A surface built from β-strands and short loops poses an awkward chemical problem: small polar side chains lie beside nonpolar ones, and a binder must cover the latter without leaving hydrogen-bonding groups stranded. The target here, a zinc ribbon domain-containing protein from Actinomycetes, presented such a surface to a nanobody. All structures were computed, and every reported effect rests on a prediction of the interface rather than a measurement.

Target sequence: MTHRVYCSICGRRFHRRTKTRRHVSYKFWWCETATRGKGNPCHAPQVRETELRRAITCVLDLGEWENDAVLEQVRTITISPNRQAVVTLEDGRVHTITLGEEN

Starting nanobody: QVQLQESGGGLVQAGGSLRLSCTTSGLTSSDYYMSWFRQAPGEEREFVGAILVINDNTDYADSVKGRFTISRDNAKNTFYLQMNSLKTEDTAVYYCAALVISTDRGPPLYRYWGQGTQVTVSS

Structure prediction before any mutation:
């Protein structure tokens, strides 16, 4: 999914990040501009990878995450501050879906 | 060729209202965000709000939420920014911009920008 997740505010990529705390690691996605935050930082939400995968799996009508199927079908995902995601498929179809809260 | 043009800016007293228009041409898809940005002298450009044309979902910066409303008139190819309860800190040049998200040519980008319209809020 690298290079496929974008911010609706600034149009720049989301980056996959890992946070480790007391031997617990989780992955999340966050706008490139928001991570650089100076002046008027981008207010894009942080998105847990598990929630991003659930949303994509739902859009593709898959029973579970299948990396090859996702990479073949998903062109881009654009995420807005209110946690709406627009999923653009390689065949040109566009779906909207709400991403769950970070916590 | 896609073009965006803002209009409706001007001078207004604090507490007043003003409606900006963004007229579009050449946008043939419904797969985009139409966004409003503003920039005061010496400051970085600031996101104000956006409408996703697919489903009319709107989102606003905290600084304007509850005071500003985005809408559209498809028959006129025009988007509106209704600004109520204006404050002096709302003084800026306002821009509309389109983020095209359904394209074969690469990632979504704010490829199209208007020239801007000045809004001045006096006390």
């Amino acid at each position: 999914m690298t290079h496929r997740v974008y911010c609706s505010i600034c149009g720049r990529r989301f980056h996959r990040r890992t946070k480790t705390r007391r031997h617990v690691s989780y992955k999340f996605w966050w706008c490139e501009t928001a991570t650089r935050g100076k002046g008027n930082p981008c207010h894009a939400p942080q998105v847990r990878e598990t929630e991003l995968r659930r949303a994509i799996t739902c859009v593709l009508d898959l029973g579970e995450w299948e990396n090859d199927a996702v990479l073949e079908q998903v062109r881009t995902i654009t995420i807005s501050p209110n946690r709406q995601a627009v999923v653009t498929l390689e065949d040109g179809r566009v779906h909207t879906i709400t991403l769950g809260e970070e916590n | 060729q896609v073009q965006l043009q803002e209009s409706g800016g001007g001078l207004v007293q604090a507490g007043g209202s003003l409606r900006l228009s963004c007229t579009t041409s050449g946008l043939t898809s419904s797969d985009y965000y139409m966004s409003w940005f503003r920039q005061a002298p010496g400051e970085e450009r600031e996101f104000v709000g956006a409408i996703l044309v697919i489903n009319d979902n709107t989102d606003y910066a905290d600084s304007v939420k509850g005071r500003f409303t985005i809408s559209r008139d498809n028959a006129k190819n025009t988007f509106y920014l209704q600004m109520n309860s204006l404050k002096t800190e709302d003084t800026a040049v306002y821009y509309c911009a389109a983020l095209v998200i359904s394209t074969d040519r690469g990632p979504p980008l704010y490829r199209y920008w208007g020239q801007g319209t000045q809004v001045t809020v006096s006390s």

Residues are numbered sequentially along each chain, without an antibody numbering scheme. Substitutions always refer to the binder, and the starting design served as the initial running best.

## Round 1: Y33E/Y110W

Y33 in CDR1 packed against target S8 and T78, while Y110 in CDR3 lay against target I9 and C10 and hydrogen-bonded to the S8 backbone. With Y33E/Y110W, predicted binding fell sharply. No reliable pose emerged; exchanging a packed ring for a charge may have been costly, but the two effects were inseparable.

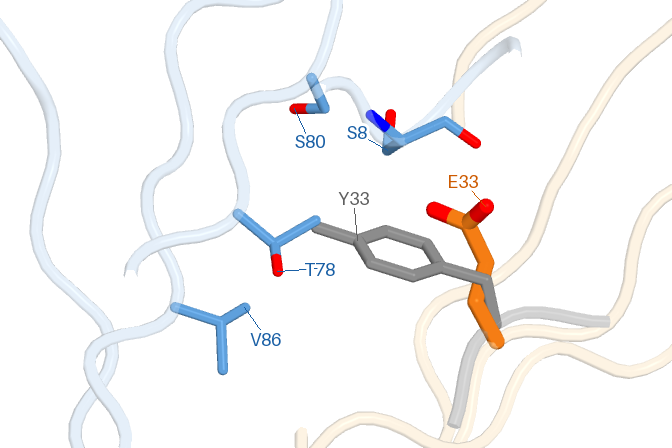
Y33E, overlaid on the earlier pose near target S8, T78, S80 and V86, with the old side chain gray, the new one orange and target residues blue. Throughout, dashed lines are the polar contacts of just the one model drawn; a bond that most other predictions lack is treated as absent in the text.

## Round 2: L52M/I101M

L52 in CDR2 and I101 in CDR3 shared target V86, and I101 also reached T78. Carrying L52M/I101M, the binder was predicted to interact far more weakly than the running best. Its placement became uncertain, perhaps because flexible methionines defined the packing surface poorly.

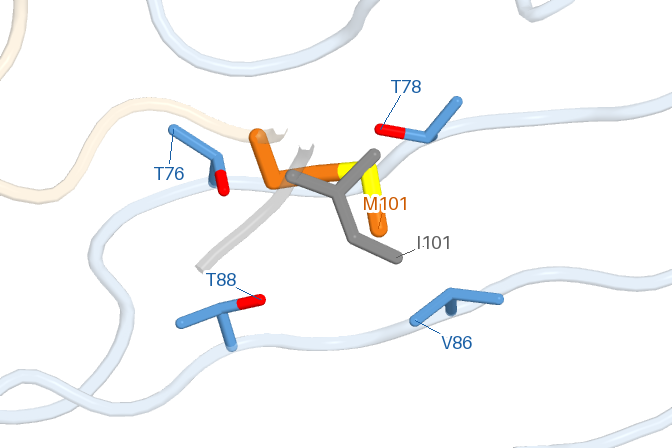
I101M beside target T76, T78, V86 and T88.

## Round 3: I54W

This round examined I54W, at a CDR2 position that only grazed target V86 and V94. Predicted binding was diminished. The complex could not be modelled with confidence, suggesting that an indole was too bulky here.

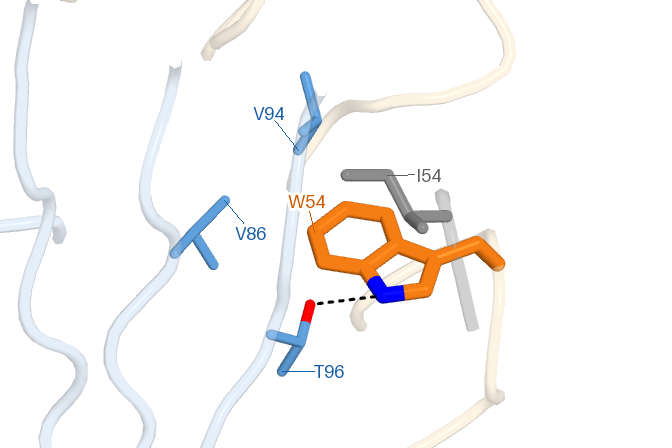
I54W beside target V86, V94 and T96.

## Round 4: Y33T/P108A

Y33 covered target S8 and T78, and P108 in CDR3 rested on target Y6. The outcome of Y33T/P108A was a large predicted loss of binding. No dependable pose remained, plausibly because both substitutions removed packing surface.

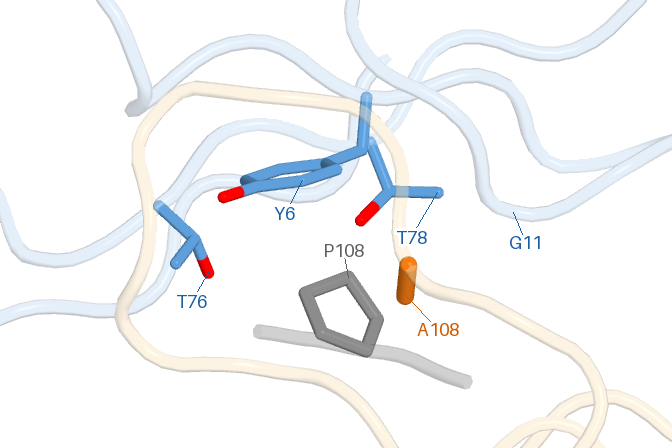
P108A, overlaid on the earlier pose near target Y6, G11, T76 and T78.

## Round 5: L99F/P108E

Within CDR3, L99 contacted target S8 and P108 contacted target Y6. For L99F/P108E, computed binding went down. The binding geometry was unresolved; either crowding by phenylalanine or the loss of proline's rigid ring could have contributed.

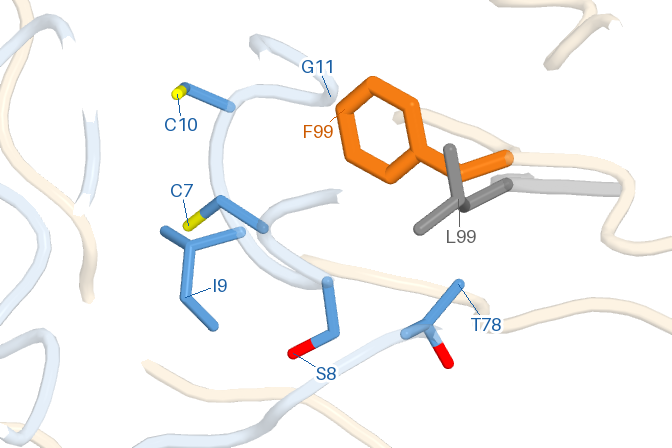
L99F beside target residues C7 to G11 and T78.

## Round 6: N57H/I101L

N57 in CDR2 hydrogen-bonded to target N82 and packed on Q84, while I101 lay against target T78 and V86. With N57H/I101L, the predicted interaction roughly matched the running best, which was retained. Both new residues preserved the packing. H57 lost the hydrogen bond, but new bonds from binder D59 to target S80 and N82 may have compensated.

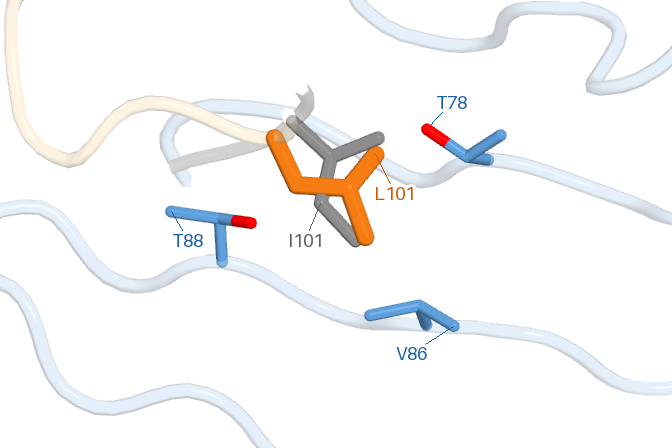
I101L beside target T78, V86 and T88.

## Round 7: L52V/Y110F

L52V/Y110F shortened the side chain on target V86 and removed the hydroxyl from the tyrosine beside target S8, I9 and C10. Modelled binding was weakened. The pose shifted, V52 scarcely reached V86, and F110 had no stable contact. New contacts from binder Y33 and F37 apparently did not offset these losses.

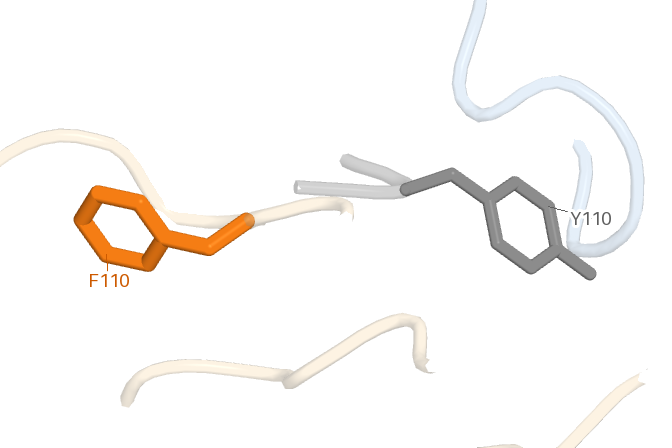
Y110F, with the old binder overlaid on the new pose and no target residue close enough to draw.

## Round 8: T103S/G106Y

In CDR3, T103 formed a backbone hydrogen bond with target R75, whereas G106 had no persistent contact. T103S/G106Y produced a large predicted gain and became the running best. S103 kept the bond, and Y106 merely brushed R75. Binder Y33 gained a hydrogen bond to target T78, and framework F37 and F47 gained packing on target I9 and H43, respectively, while binder P107 and Y110 lost contacts. Such scattered changes suggested that a reshaped loop had reseated the binder, though neither substitution could be credited alone.

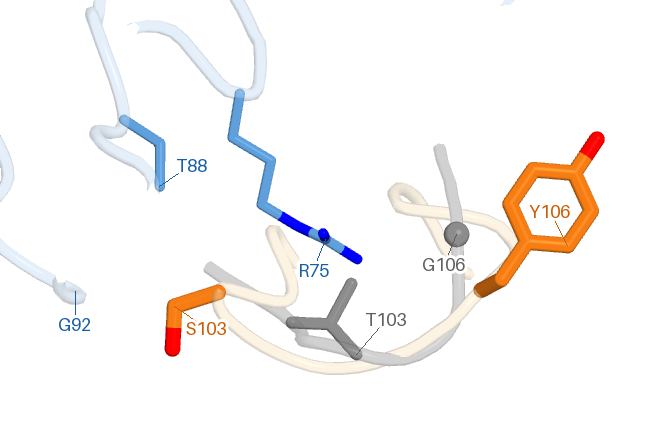
T103S/G106Y beside target R75, T88 and G92.

## Round 9: L52Y

L52 packed on target V86. With L52Y, predicted binding rose, and the substitution was carried forward. Y52 maintained that contact while binder I101 lost its own with V86. A broad, rigid ring probably covered the valine better than the aliphatic side chains tried here.

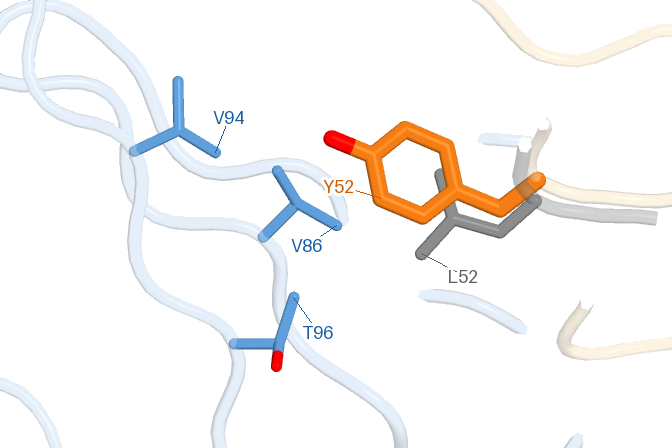
L52Y beside target V86, V94 and T96.

## Round 10: L109N

L109 in CDR3 now lay against target Y6. Carrying L109N, the binder was expected to bind far more weakly than the running best. N109 made no lasting contact, and binder S102 and R105 lost their backbone hydrogen bonds to target R75. R105 gained a salt bridge with target E90 but also approached the like-charged R4. The leucine thus appeared to anchor the loop through nonpolar packing.

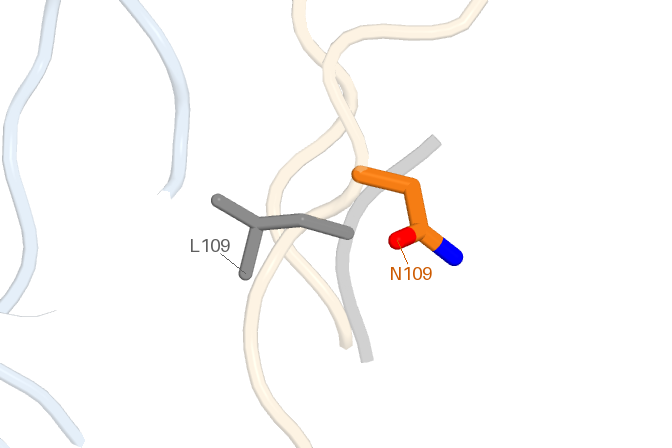
L109N, with the old binder overlaid on the new pose and no target residue close enough to draw.

## Round 11: D104E/L109F

D104E/L109F altered a CDR3 aspartate that by now only skimmed target R75, together with the leucine on target Y6. Predicted binding was greatly reduced. E104 had no consistent partner, while F109 reached target Y6, G11 and T78. Binder I101 lost its packing on T78, and S102 and R105 lost their bonds to R75, so the larger ring may have displaced the loop.

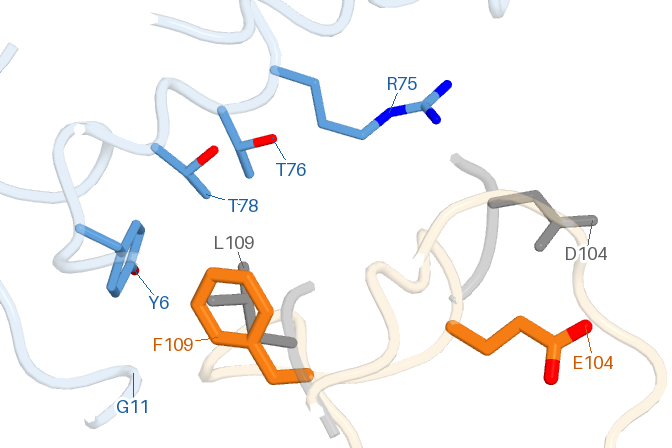
D104E/L109F beside target Y6, G11, R75, T76 and T78.

## Round 12: L99I/S102N

L99 packed on target S8 and G11, and S102 made a backbone hydrogen bond with target R75. L99I/S102N brought a large computed loss. I99 packed on target I9 and C10 instead, and N102 lost its hold. Binder S103 gained contacts with R75 but R105 lost its bond, consistent with a loop knocked out of register.

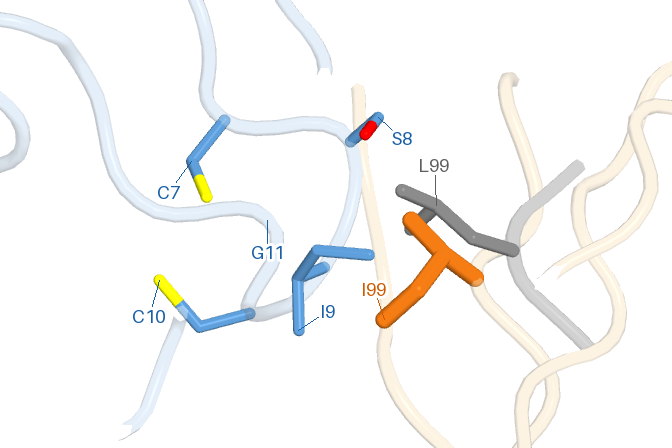
L99I beside target C7, S8, I9, C10 and G11.

## Round 13: Y52L/P108E

Y52 rested on target V86, and P108 on target Y6 and T76. With Y52L/P108E, predicted binding dropped steeply. No convincing pose was found. Leucine had supported a pose earlier, which cast suspicion on the glutamate without isolating it.

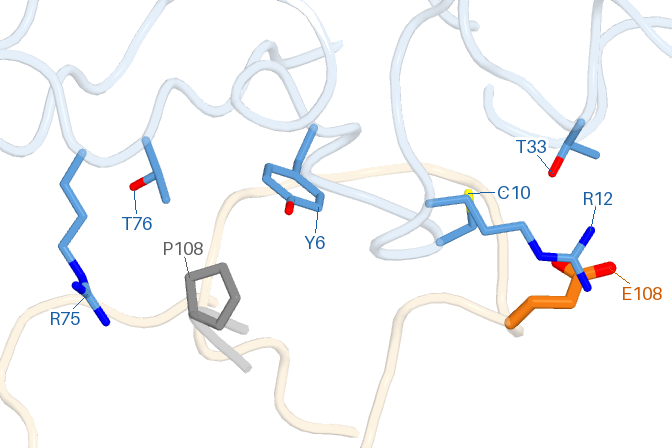
P108E, overlaid on the earlier pose near target Y6, R75 and T76.

## Round 14: D31N/I54G

D31 in CDR1 lightly touched target T88 and V94, and I54 no longer made a regular contact. Carrying D31N/I54G, the binder formed a stronger predicted interaction and became the running best. N31 hydrogen-bonded to T88 and packed on V94, while G54 remained out of contact. Binder Y52, I101 and L109 gained packing on target T96, T88 and G11, respectively. A neutral amide probably suited this uncharged patch, although the glycine may also have let the loops settle.

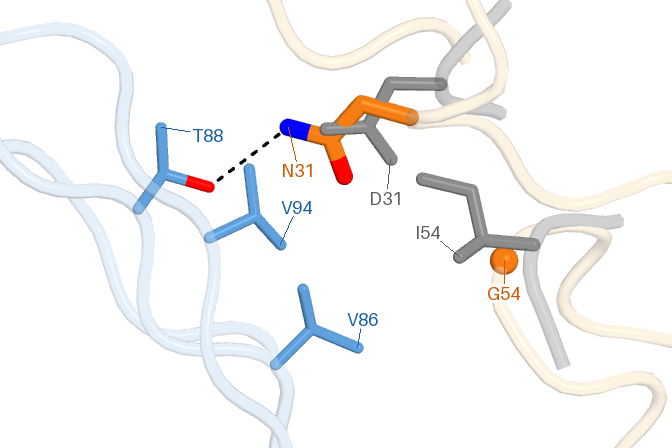
D31N/I54G beside target V86, T88 and V94.

## Round 15: N31D/N57I

N31D/N57I replaced the asparagines that hydrogen-bonded to target T88 and N82. Modelled binding was strongly diminished. Packing on target V94 and Q84 survived, but both hydrogen bonds disappeared. Since the bond from position 57 had been lost without evident cost in round 6, position 31 may have mattered more.

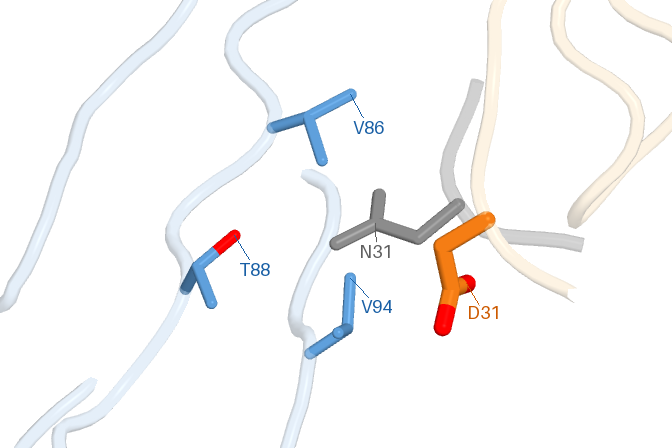
N31D beside target V86, T88 and V94.

## Round 16: V53A

V53 in CDR2 had no sustained contact with the target. V53A yielded no real change in predicted binding and was not kept. A53 likewise stayed clear of the interface, and the loss of binder Y52 packing on target T96 appeared tolerable.

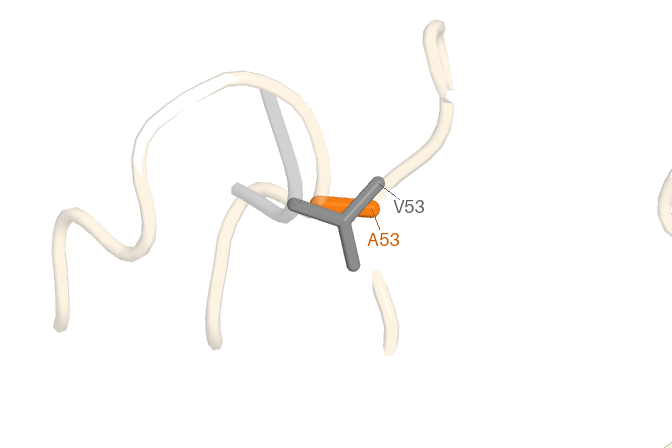
V53A, with no target residue close enough to draw.

## Round 17: N31F/R105N

N31 engaged target T88 and V94, and R105 formed a backbone hydrogen bond with target R75. For N31F/R105N, computed binding fell markedly. F31 kept only the packing on V94, and N105 disengaged. The binder shifted, gaining hydrogen bonds to target Q84 and H3 but losing the Y33, F37 and F47 contacts acquired in round 8. The two lost polar anchors may have helped fix its orientation.

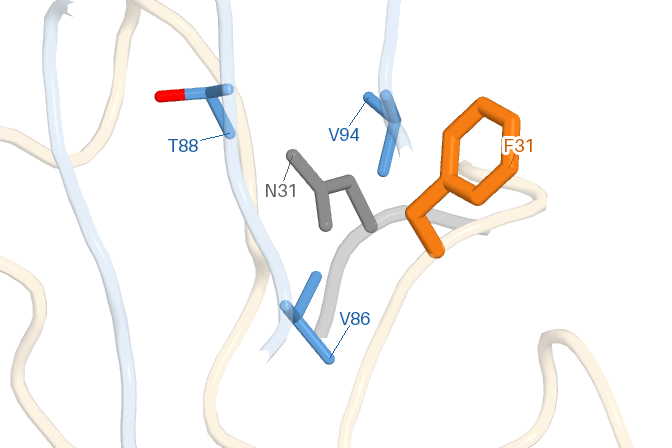
N31F beside target V86, T88 and V94.

## Round 18: N31H/L99N

N31 contacted target T88 and V94, and L99 sat against target S8 and G11. With N31H/L99N, the predicted interaction was far weaker than that of the running best. Without a trustworthy pose, the cause remained open, though an amide seemed a poor replacement for leucine's nonpolar surface.

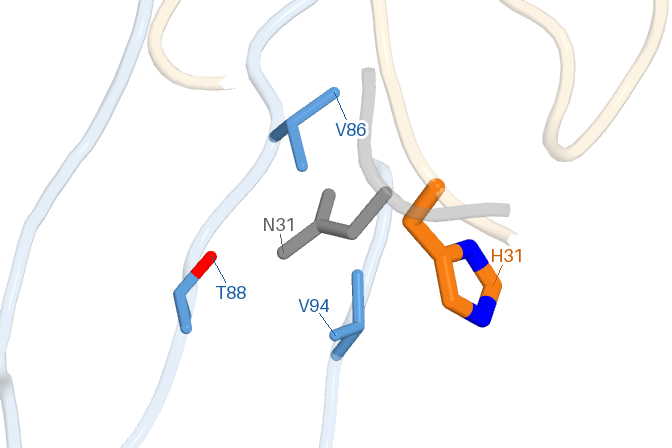
N31H, overlaid on the earlier pose near target V86, T88 and V94.

## Round 19: L99R

L99R placed a long, charged side chain where leucine had packed on target S8 and G11. Predicted binding was severely reduced. No well-defined complex resulted, suggesting that this position could not accommodate arginine's length or charge.

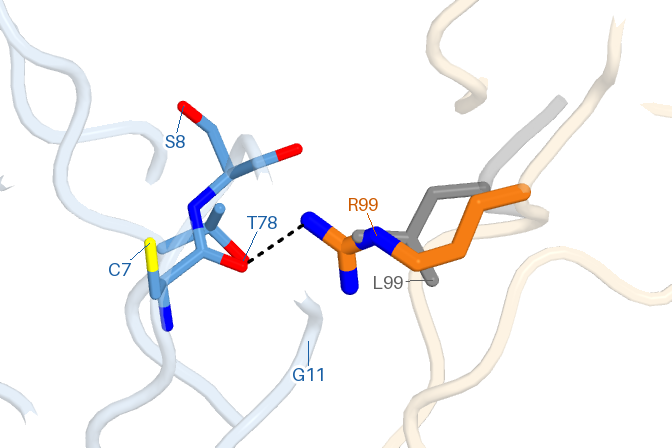
L99R beside target C7, S8, G11 and T78.

## What the predictions favored

The best design overall came from round 14 and carried D31N/L52Y/I54G/T103S/G106Y. Its interface was confidently modelled, and its predicted binding far exceeded that of the starting nanobody.

Final nanobody: QVQLQESGGGLVQAGGSLRLSCTTSGLTSSNYYMSWFRQAPGEEREFVGAIYVGNDNTDYADSVKGRFTISRDNAKNTFYLQMNSLKTEDTAVYYCAALVISSDRYPPLYRYWGQGTQVTVSS

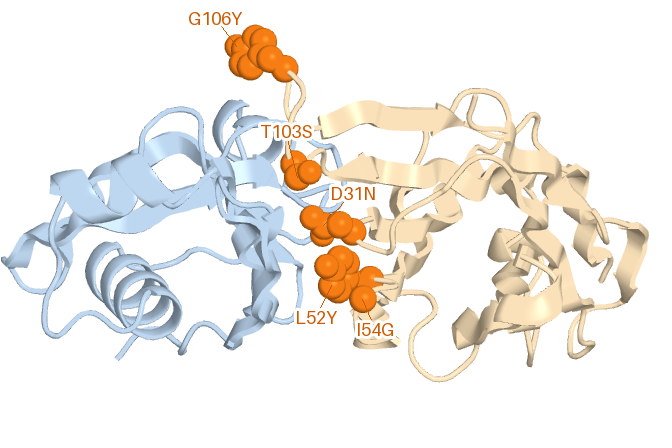
The final complex, with the target pale blue, the binder pale orange and side chains differing from the start shown as orange spheres.

The predictions favored closely fitted nonpolar side chains in CDR3: leucine at 99 against target S8 and G11, leucine at 109 against Y6 and G11, proline at 108 against Y6 and T76, and isoleucine (possibly leucine) at 101 against T78. Aromatic residues completed the packing, with binder Y52 on target V86, Y33 on S8 and T78, and F37 and F47 on I9.

Polar anchors surrounded this packing. Asparagine was preferred at binder position 31 for target T88, binder residues 57 to 59 held target N82, and S102, S103 and R105 made backbone hydrogen bonds with target R75 in the loop carrying Y106.

Single substitutions argued most directly against arginine at 99, asparagine at 109 and tryptophan at 54. Paired ones cautioned, less conclusively, against replacing N31, Y33 or P108. Above all, the predictions disfavored extra contacts gained at the expense of the CDR3 backbone's hold on target R75.